User: The site on this target begins with the chain's very first residue, a methionine, in a loop beside a helix with both acidic and hydrophobic side chains. The target is the sulfite reductase [NADPH] hemoprotein beta-component from Rhodobacterales, possibly just one domain.

Target: MPKAFTPKIVTANDLLKGDVIYQTLDGWSRDLADAEVLTDEAHADLRLIEGSQQANSVVGVYLADTQVIDGLPTTTHFRESFRAKGPSNYNHGKQEVA

Starting minibinder: SREARRRALVRRFLRYERILLEIKEEIEKKGVSPQIKKVFDMYMEYFAEYRVAIKKRDEKGLKSLAALLKSGSVEESFKLISKANQ

The predicted pose of the binder on its target:
């Protein structure tokens, strides 16, 4: 049986632009709201592996904790909150999450 | 009904178990990266434990299985493992 698992998202930086990006069901997005929320360790490990194999387009791929509020992923850690609000995401409008 | 839902759940479990065993045969023929092998082995362990839960009618185990299969993560993961094995 799967162990208790804090929900995760896969995040990275765009190799060329340096933007904070989040893995979605079919790609990457600068909008945290589009992130695929991973609730199972085995599935999360696979998505991480898949993202890590895209070194020609993304860099620094890792699993970050998330908390789903009203069906939307939010940040649970200061570093992730800072990344979501940083200059690379400024033109998206809001990325503020808890 | 409750028993009809249980039987539907067991049928879904058995369908995914057959796919998992097909992937096992492919991995035995071709091999996979150690990282993919680790994840595949996790699914083998999950399904072995769920088979026991089905036999014992372990209600916590059956609820866990239902949630796992409803999430869609098993189907997506099996596609990813099969893709990595090509």
């Amino acid at each position: 049986m799967p162990k208790a698992f804090t929900p995760k998202i896969v995040t990275a930086n765009d190799l060329l632009k340096g933007d904070v990006i989040y893995q979605t069901l079919d790609g990457w997005s600068r909008d945290l709201a589009d992130a695929e929320v991973l609730t199972d360790e085995a599935h999360a490990d696979l998505r991480l592996i898949e993202g890590s194999q895209q070194a020609n387009s993304v860099v620094g791929v890792y699993l970050a904790d998330t908390q789903v509020i009203d069906g939307l992923p939010t940040t649970t850690h200061f570093r992730e909150s800072f990344r979501a609000k940083g200059p690379s995401n400024y033109n998206h409008g809001k990325q503020e999450v808890a | 009904s409750r028993e009809a839902r249980r039987r539907a759940l067991v049928r879904r479990f058995l369908r995914y178990e057959r796919i998992l065993l097909e992937i096992k045969e492919e991995i035995e023929k071709k091999g996979v990266s150690p990282q993919i092998k680790k994840v595949f082995d996790m699914y083998m362990e999950y399904f072995a434990e769920y088979r026991v839960a089905i036999k014992k009618r372990d209600e916590k185990g059956l609820k866990s299985l239902a949630a796992l299969l409803k999430s869609g993560s098993v189907e997506e993961s099996f596609k990813l493992i099969s893709k990595a094995n090509q």

Model: All structures and binding effects here are predictions, and none of these binders has been made or assayed. Each mutant is compared with its parent, the best design so far. Substituted residues are the binder's; their contacts are the target's.

User: What about Ile36 to Val, Tyr43 to Asn, Leu68 to Phe and Glu76 to Asp?

Model: The parent has no reliable binding pose, so its contacts are unknown. Predicted affinity is lower, and the mutant's placement is equally uncertain.

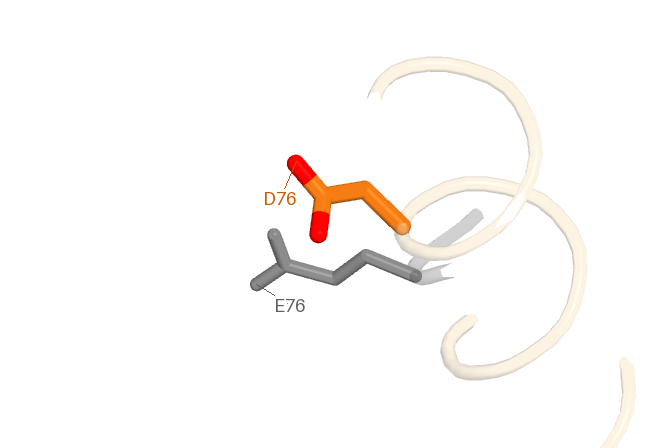
Glu76 to Asp, old binder overlaid on the new pose, with no target residue nearby; close-ups show old side chains gray, new ones orange and target residues blue. These views use one predicted model apiece and draw its polar contacts as dashes; the discussion ignores those that don't recur across predictions.

User: Glu76 to Trp alone?

Model: Glu76 has no established partner. The predicted effect is negative, with no dependable pose to explain it.

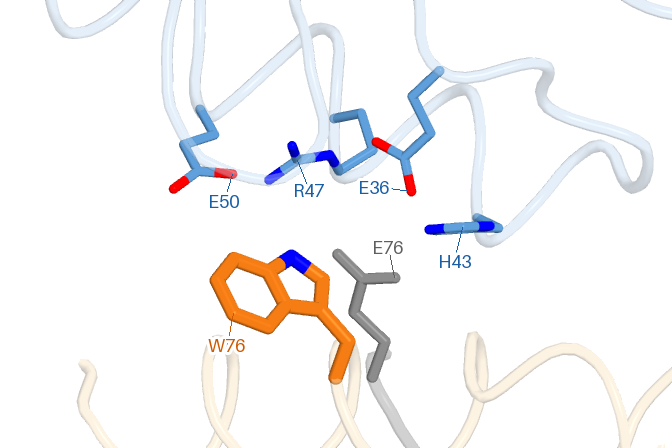
Glu76 to Trp, with target Glu36, His43, Arg47 and Glu50.

User: Leu68 to Val?

Model: The contacts of this helix 3 leucine are unknown. Shortening it is predicted to impair binding, and the pose stays unresolved.

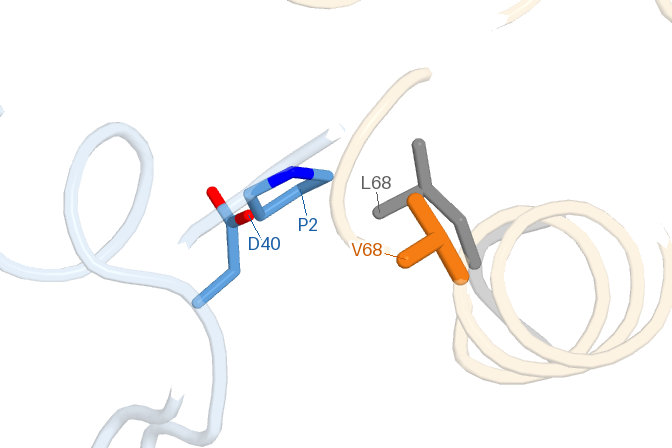
Leu68 to Val, with target Pro2 and Asp40.

User: Ile36 to Val, Tyr46 to Thr, Glu49 to Asp and Leu68 to Phe?

Model: None has known contacts. Predicted binding is reduced, again without a trustworthy interface.

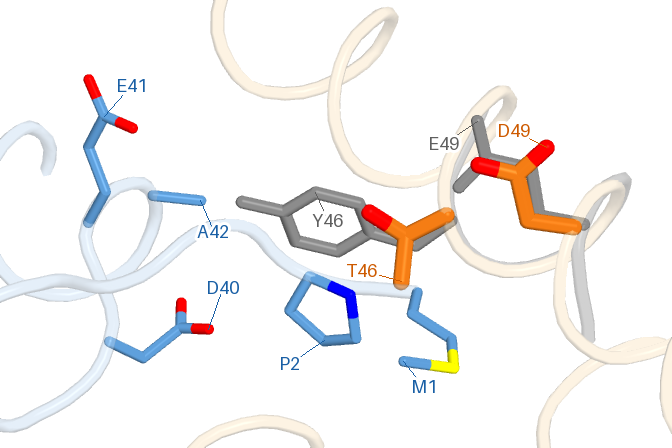
Tyr46 to Thr and Glu49 to Asp, with target Met1, Pro2 and Asp40.

User: Lys38 to Val, Tyr46 to Leu, Glu49 to Tyr and Glu76 to Lys?

Model: Their partners are also undetermined. The mutant is predicted to bind more weakly, and its uncertain placement offers no reason.

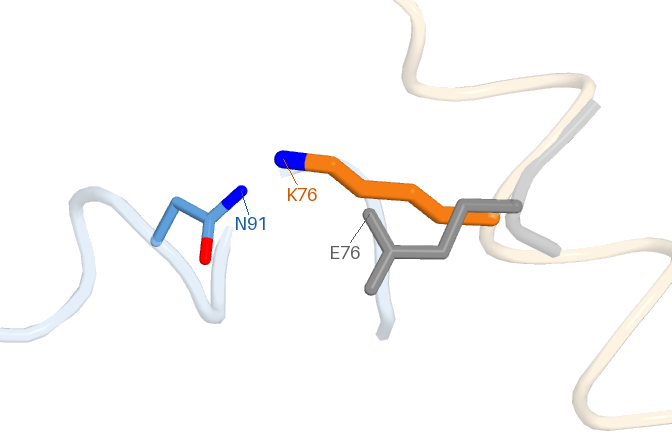
Glu76 to Lys, old binder overlaid on the new pose, with target Asn91.

User: Tyr46 to Phe, Ser73 to Arg, Glu76 to Asn and Ile81 to Asp?

Model: These positions in helices 2 and 4 have no assigned contacts. Predicted affinity is lower, and no clear pose emerges.

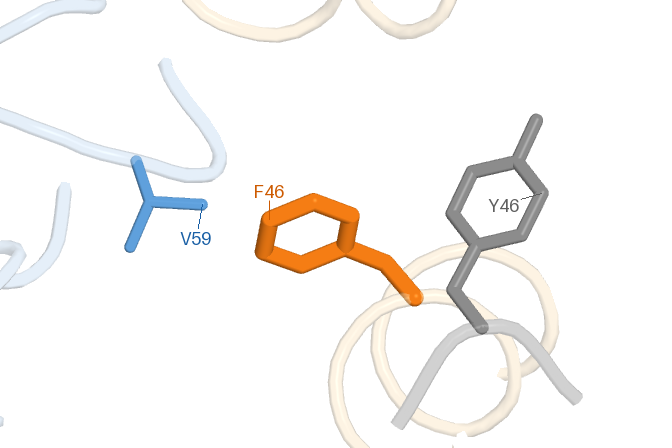
Tyr46 to Phe, old binder overlaid on the new pose, with target Val59.

User: Leu68 to Tyr?

Model: Leu68 still has no known partner. This substitution is predicted to improve binding greatly, and the mutant becomes the parent. A defined pose appears, with Tyr68 lying against Pro2 and Asp40 and hydrogen bonding to Asp40. Aromatic rings pack well on proline, and the hydroxyl probably fixes the orientation, something neither valine nor phenylalanine could do.

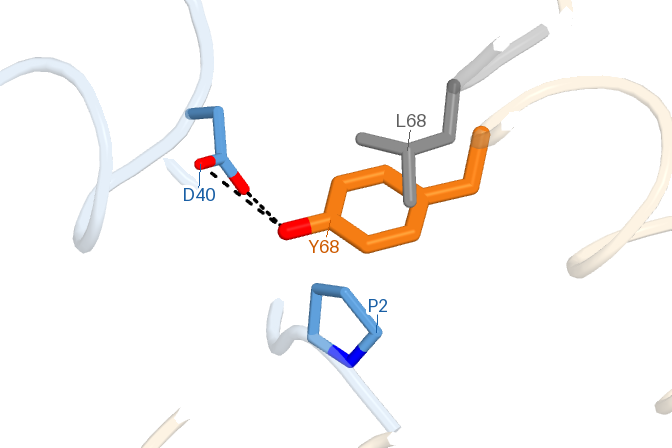
Leu68 to Tyr, with target Pro2 and Asp40.

User: Glu49 to Lys?

Model: Glu49, in helix 2, rests on Met1 and hydrogen bonds to its backbone. Predicted binding is sharply reduced, and the pose becomes unreliable. A carboxylate can accept a hydrogen bond from backbone nitrogen, whereas lysine cannot, and its charge may be repelled by the target's amino terminus.

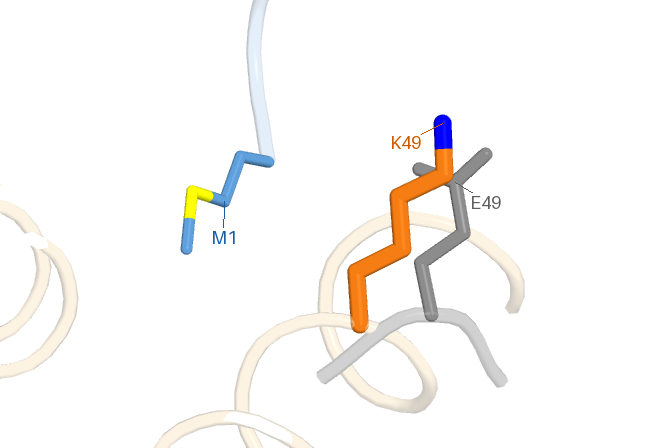
Glu49 to Lys, with target Met1.

User: Val39 to Met, Glu49 to Val, Glu76 to Ser and Leu80 to Lys?

Model: Val39 touches Ala42 and Leu46, Glu49 holds Met1, Glu76 meets His43, and Leu80 covers Leu46. Predicted affinity is far lower, with no secure pose. Losing the carboxylate at 49 or placing a charge against Leu46 could each be responsible.

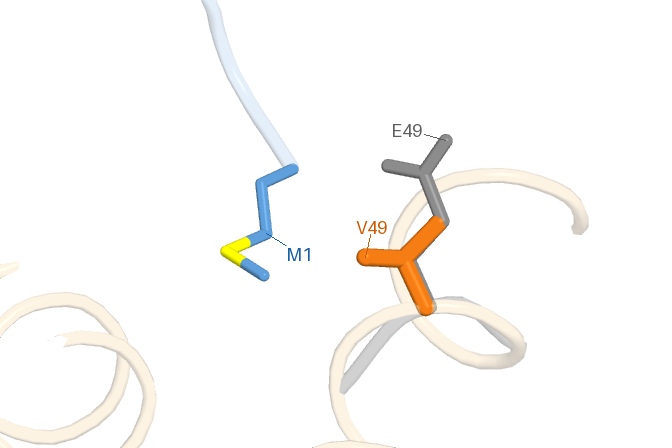
Glu49 to Val, overlaid on the parent's pose, with target Met1.

User: Gln35 to Glu, Glu49 to Arg, Asp58 to Tyr and Ser73 to Gly?

Model: Gln35 contacts Ile49, Glu49 bonds to Met1, Asp58 grazes Met1, and Ser73 sits against Asp40 and His43. The predicted effect is strongly negative, and the placement turns uncertain. Arginine repeats the charge reversal at 49, though the other substitutions may contribute.

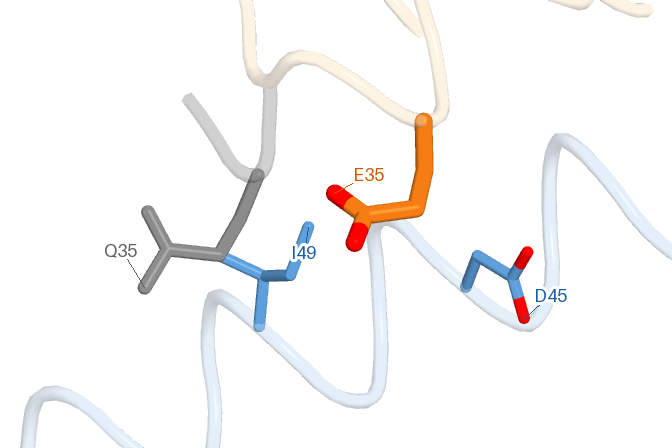
Gln35 to Glu, overlaid on the parent's pose, with target Asp45 and Ile49.

User: Tyr43 to Phe, Asp58 to Glu, Glu76 to Lys and Lys83 to Thr?

Model: Tyr43 hydrogen bonds to Asp40 and leans on Ala42. Glu76 touches His43, while Asp58 and Lys83 only brush Met1 and Glu50, respectively. The mutant is predicted to bind more weakly. Phe43 keeps the Ala42 contact and Lys76 gains a salt bridge to Glu36, but binder positions 43 and 68 both lose their hydrogen bonds to Asp40, which plausibly outweighs that gain.

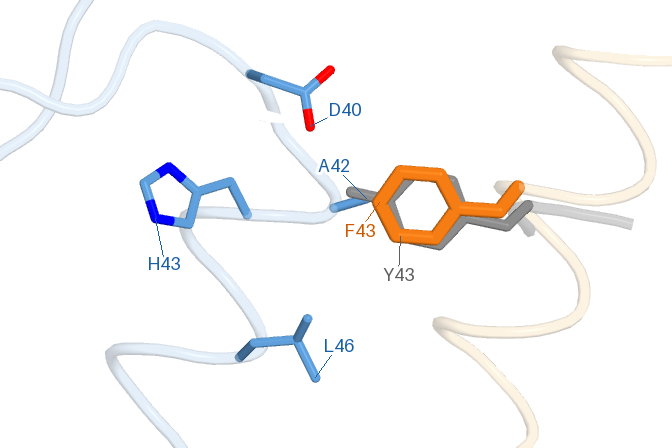
Tyr43 to Phe, with target Asp40, Ala42, His43 and Leu46.

User: Val39 to Phe, Tyr43 to Phe, Glu76 to Lys and Ser77 to Ala?

Model: Val39 nestles against Ala42 and Leu46, Tyr43 bonds to Asp40, Glu76 meets His43, and Ser77 skims the target helix. The set is predicted to impair binding severely, leaving no credible pose. The previous mutant kept its pose with Phe43 and Lys76, so crowding by Phe39 is a reasonable suspect.

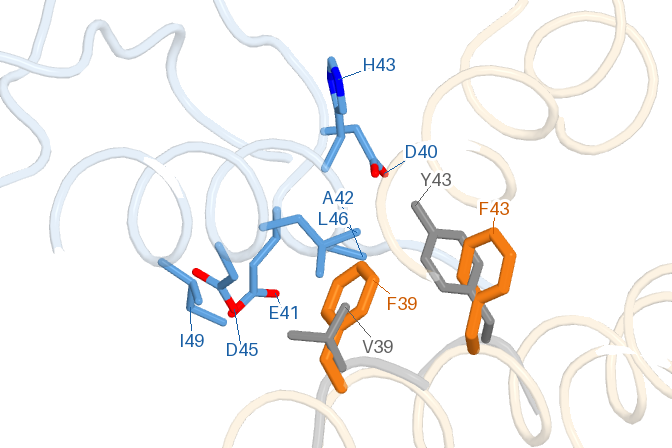
Val39 to Phe and Tyr43 to Phe, overlaid on the parent's pose, with target Asp40, Ala42 and Leu46.

User: Met42 to Arg, Glu76 to Arg, Ser77 to Phe and Ile81 to Leu?

Model: Met42 lies on Glu41 and Ala42, Glu76 on His43 and Ile81 on Leu46, with Ser77 just reaching the same helix. Predicted binding is essentially unchanged, so the parent stays. Arg42 pairs with Glu41, Arg76 pairs with Glu50, and Phe77 covers Leu46. However, Arg76 nears the like-charged Arg47, Leu81 loses steady contact, and binder Tyr43 loses its bond to Asp40. Gains and losses seem to cancel.

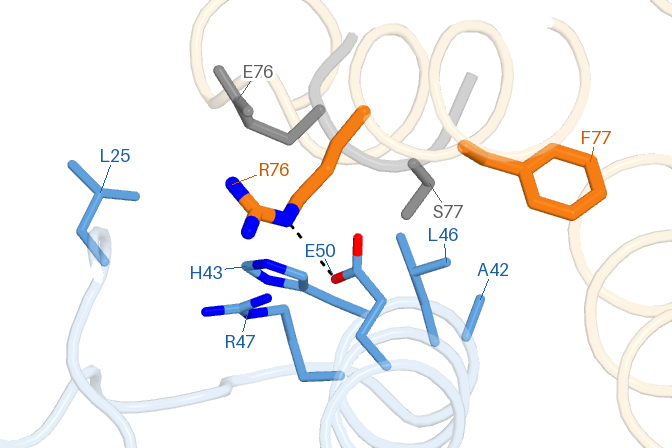
Glu76 to Arg and Ser77 to Phe, with target Leu46, Arg47 and Glu50.

User: Met42 to Arg, Glu49 to Asp, Ser71 to Thr and Asn85 to Leu?

Model: Met42 touches Glu41 and Ala42, Glu49 bonds to Met1, and the others lack steady contacts. Predicted affinity is higher, and all four carry forward. Arg42 forms salt bridges with Glu41 and Asp45, Asp49 preserves the backbone bond, and Thr71 grazes Thr39. Binder Ser73 now hydrogen bonds to His43, and binder Glu76 pairs with Arg47, despite approaching Glu36. Better charge matching is a likely reason, though no substitution is isolated.

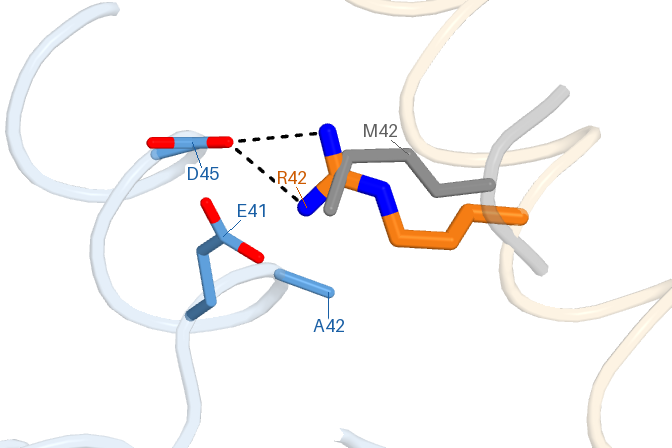
Met42 to Arg, with target Glu41, Ala42 and Asp45.

User: Glu22 to Arg, Tyr50 to Phe, Ala53 to Val and Ser64 to Asp?

Model: Tyr50 packs against Met1 and Pro2, Ser64 brushes Met1, and the rest make no lasting contact. Predicted binding is improved, making this the parent. Phe50 keeps the same packing, and the other new residues have no steady partners, so the contacts leave the gain unexplained.

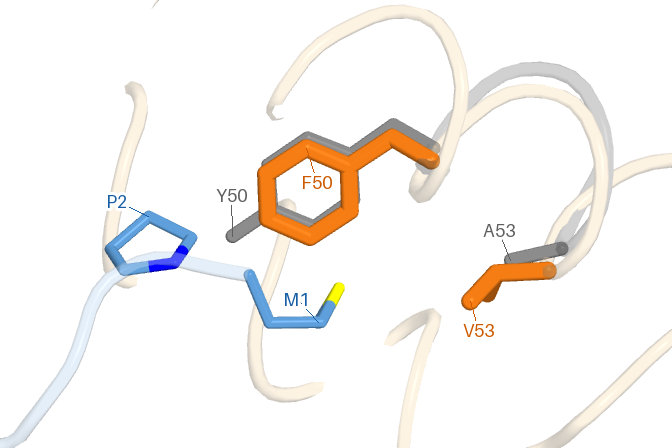
Tyr50 to Phe and Ala53 to Val, with target Met1 and Pro2.

User: Val39 to Tyr, Tyr46 to Ser, Asp49 to Asn and Tyr68 to Phe?

Model: Val39 contacts Ala42 and Leu46, Tyr46 covers Met1 and Pro2, Asp49 bonds to Met1, and Tyr68 to Asp40. This mutant is predicted to bind far more weakly and has no dependable pose. Added bulk at 39, or the lost ring, charge or hydroxyl, could each matter.

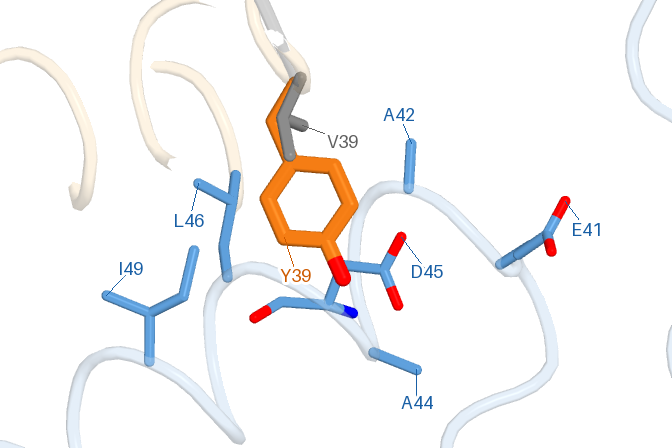
Val39 to Tyr, overlaid on the parent's pose, with target Ala42, Asp45 and Leu46.

User: Tyr46 to His?

Model: Tyr46 rests on Met1 and Pro2. The predicted effect is strongly negative. His46 retains those contacts and adds a hydrogen bond to the Met1 backbone, but binder Tyr68 loses both its packing and its bond with Asp40. The larger ring may help hold the binder where Tyr68 can reach that aspartate.

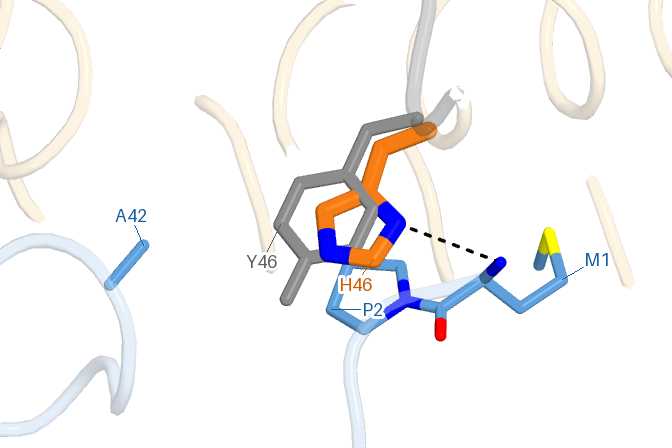
Tyr46 to His, with target Met1, Pro2 and Ala42.

User: Which design is best overall, and what does this target want?

Model: The best carries Arg22, Arg42, Asp49, Phe50, Val53, Asp64, Tyr68, Thr71 and Leu85. Its modelled interface is confident, and its predicted affinity is far higher than the start's.

Final binder: SREARRRALVRRFLRYERILLRIKEEIEKKGVSPQIKKVFDRYMEYFADFRVVIKKRDEKGLKDLAAYLKTGSVEESFKLISKALQ

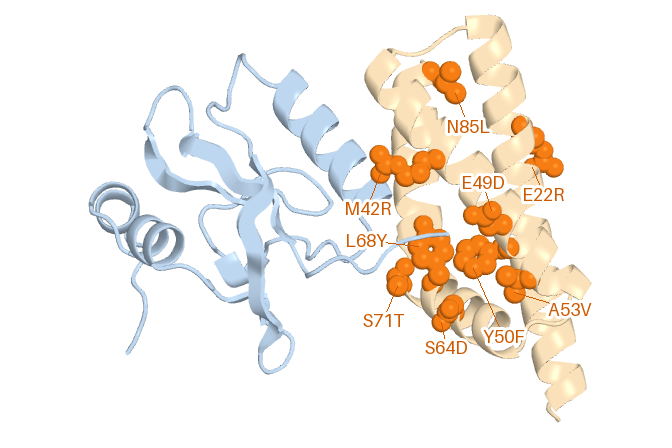
The final complex, target pale blue and binder pale orange, with side chains that differ from the start as orange spheres.

The predictions favor aromatic rings around the target's Met1 and Pro2, supplied by binder Tyr46, Phe50 and Tyr68, and a carboxylate at 49 for the Met1 backbone. Binder Tyr68 and Tyr43 offer hydroxyls to Asp40, with the evidence clearest for 68.

Along the target helix, they favor binder Arg42 facing Glu41 and Asp45, Ser73 and Glu76 beside His43 and Arg47, and hydrophobic Val39, Leu80 and Ile81 around Leu46. Binder Gln35 and Ile36 cover the target's Ile49.

They disfavor positive charge at binder position 49, histidine at 46 and, on evidence from combined substitutions only, anything larger than valine at 39. A new salt bridge or hydrogen bond does not appear worth losing the bonds to the target's Asp40.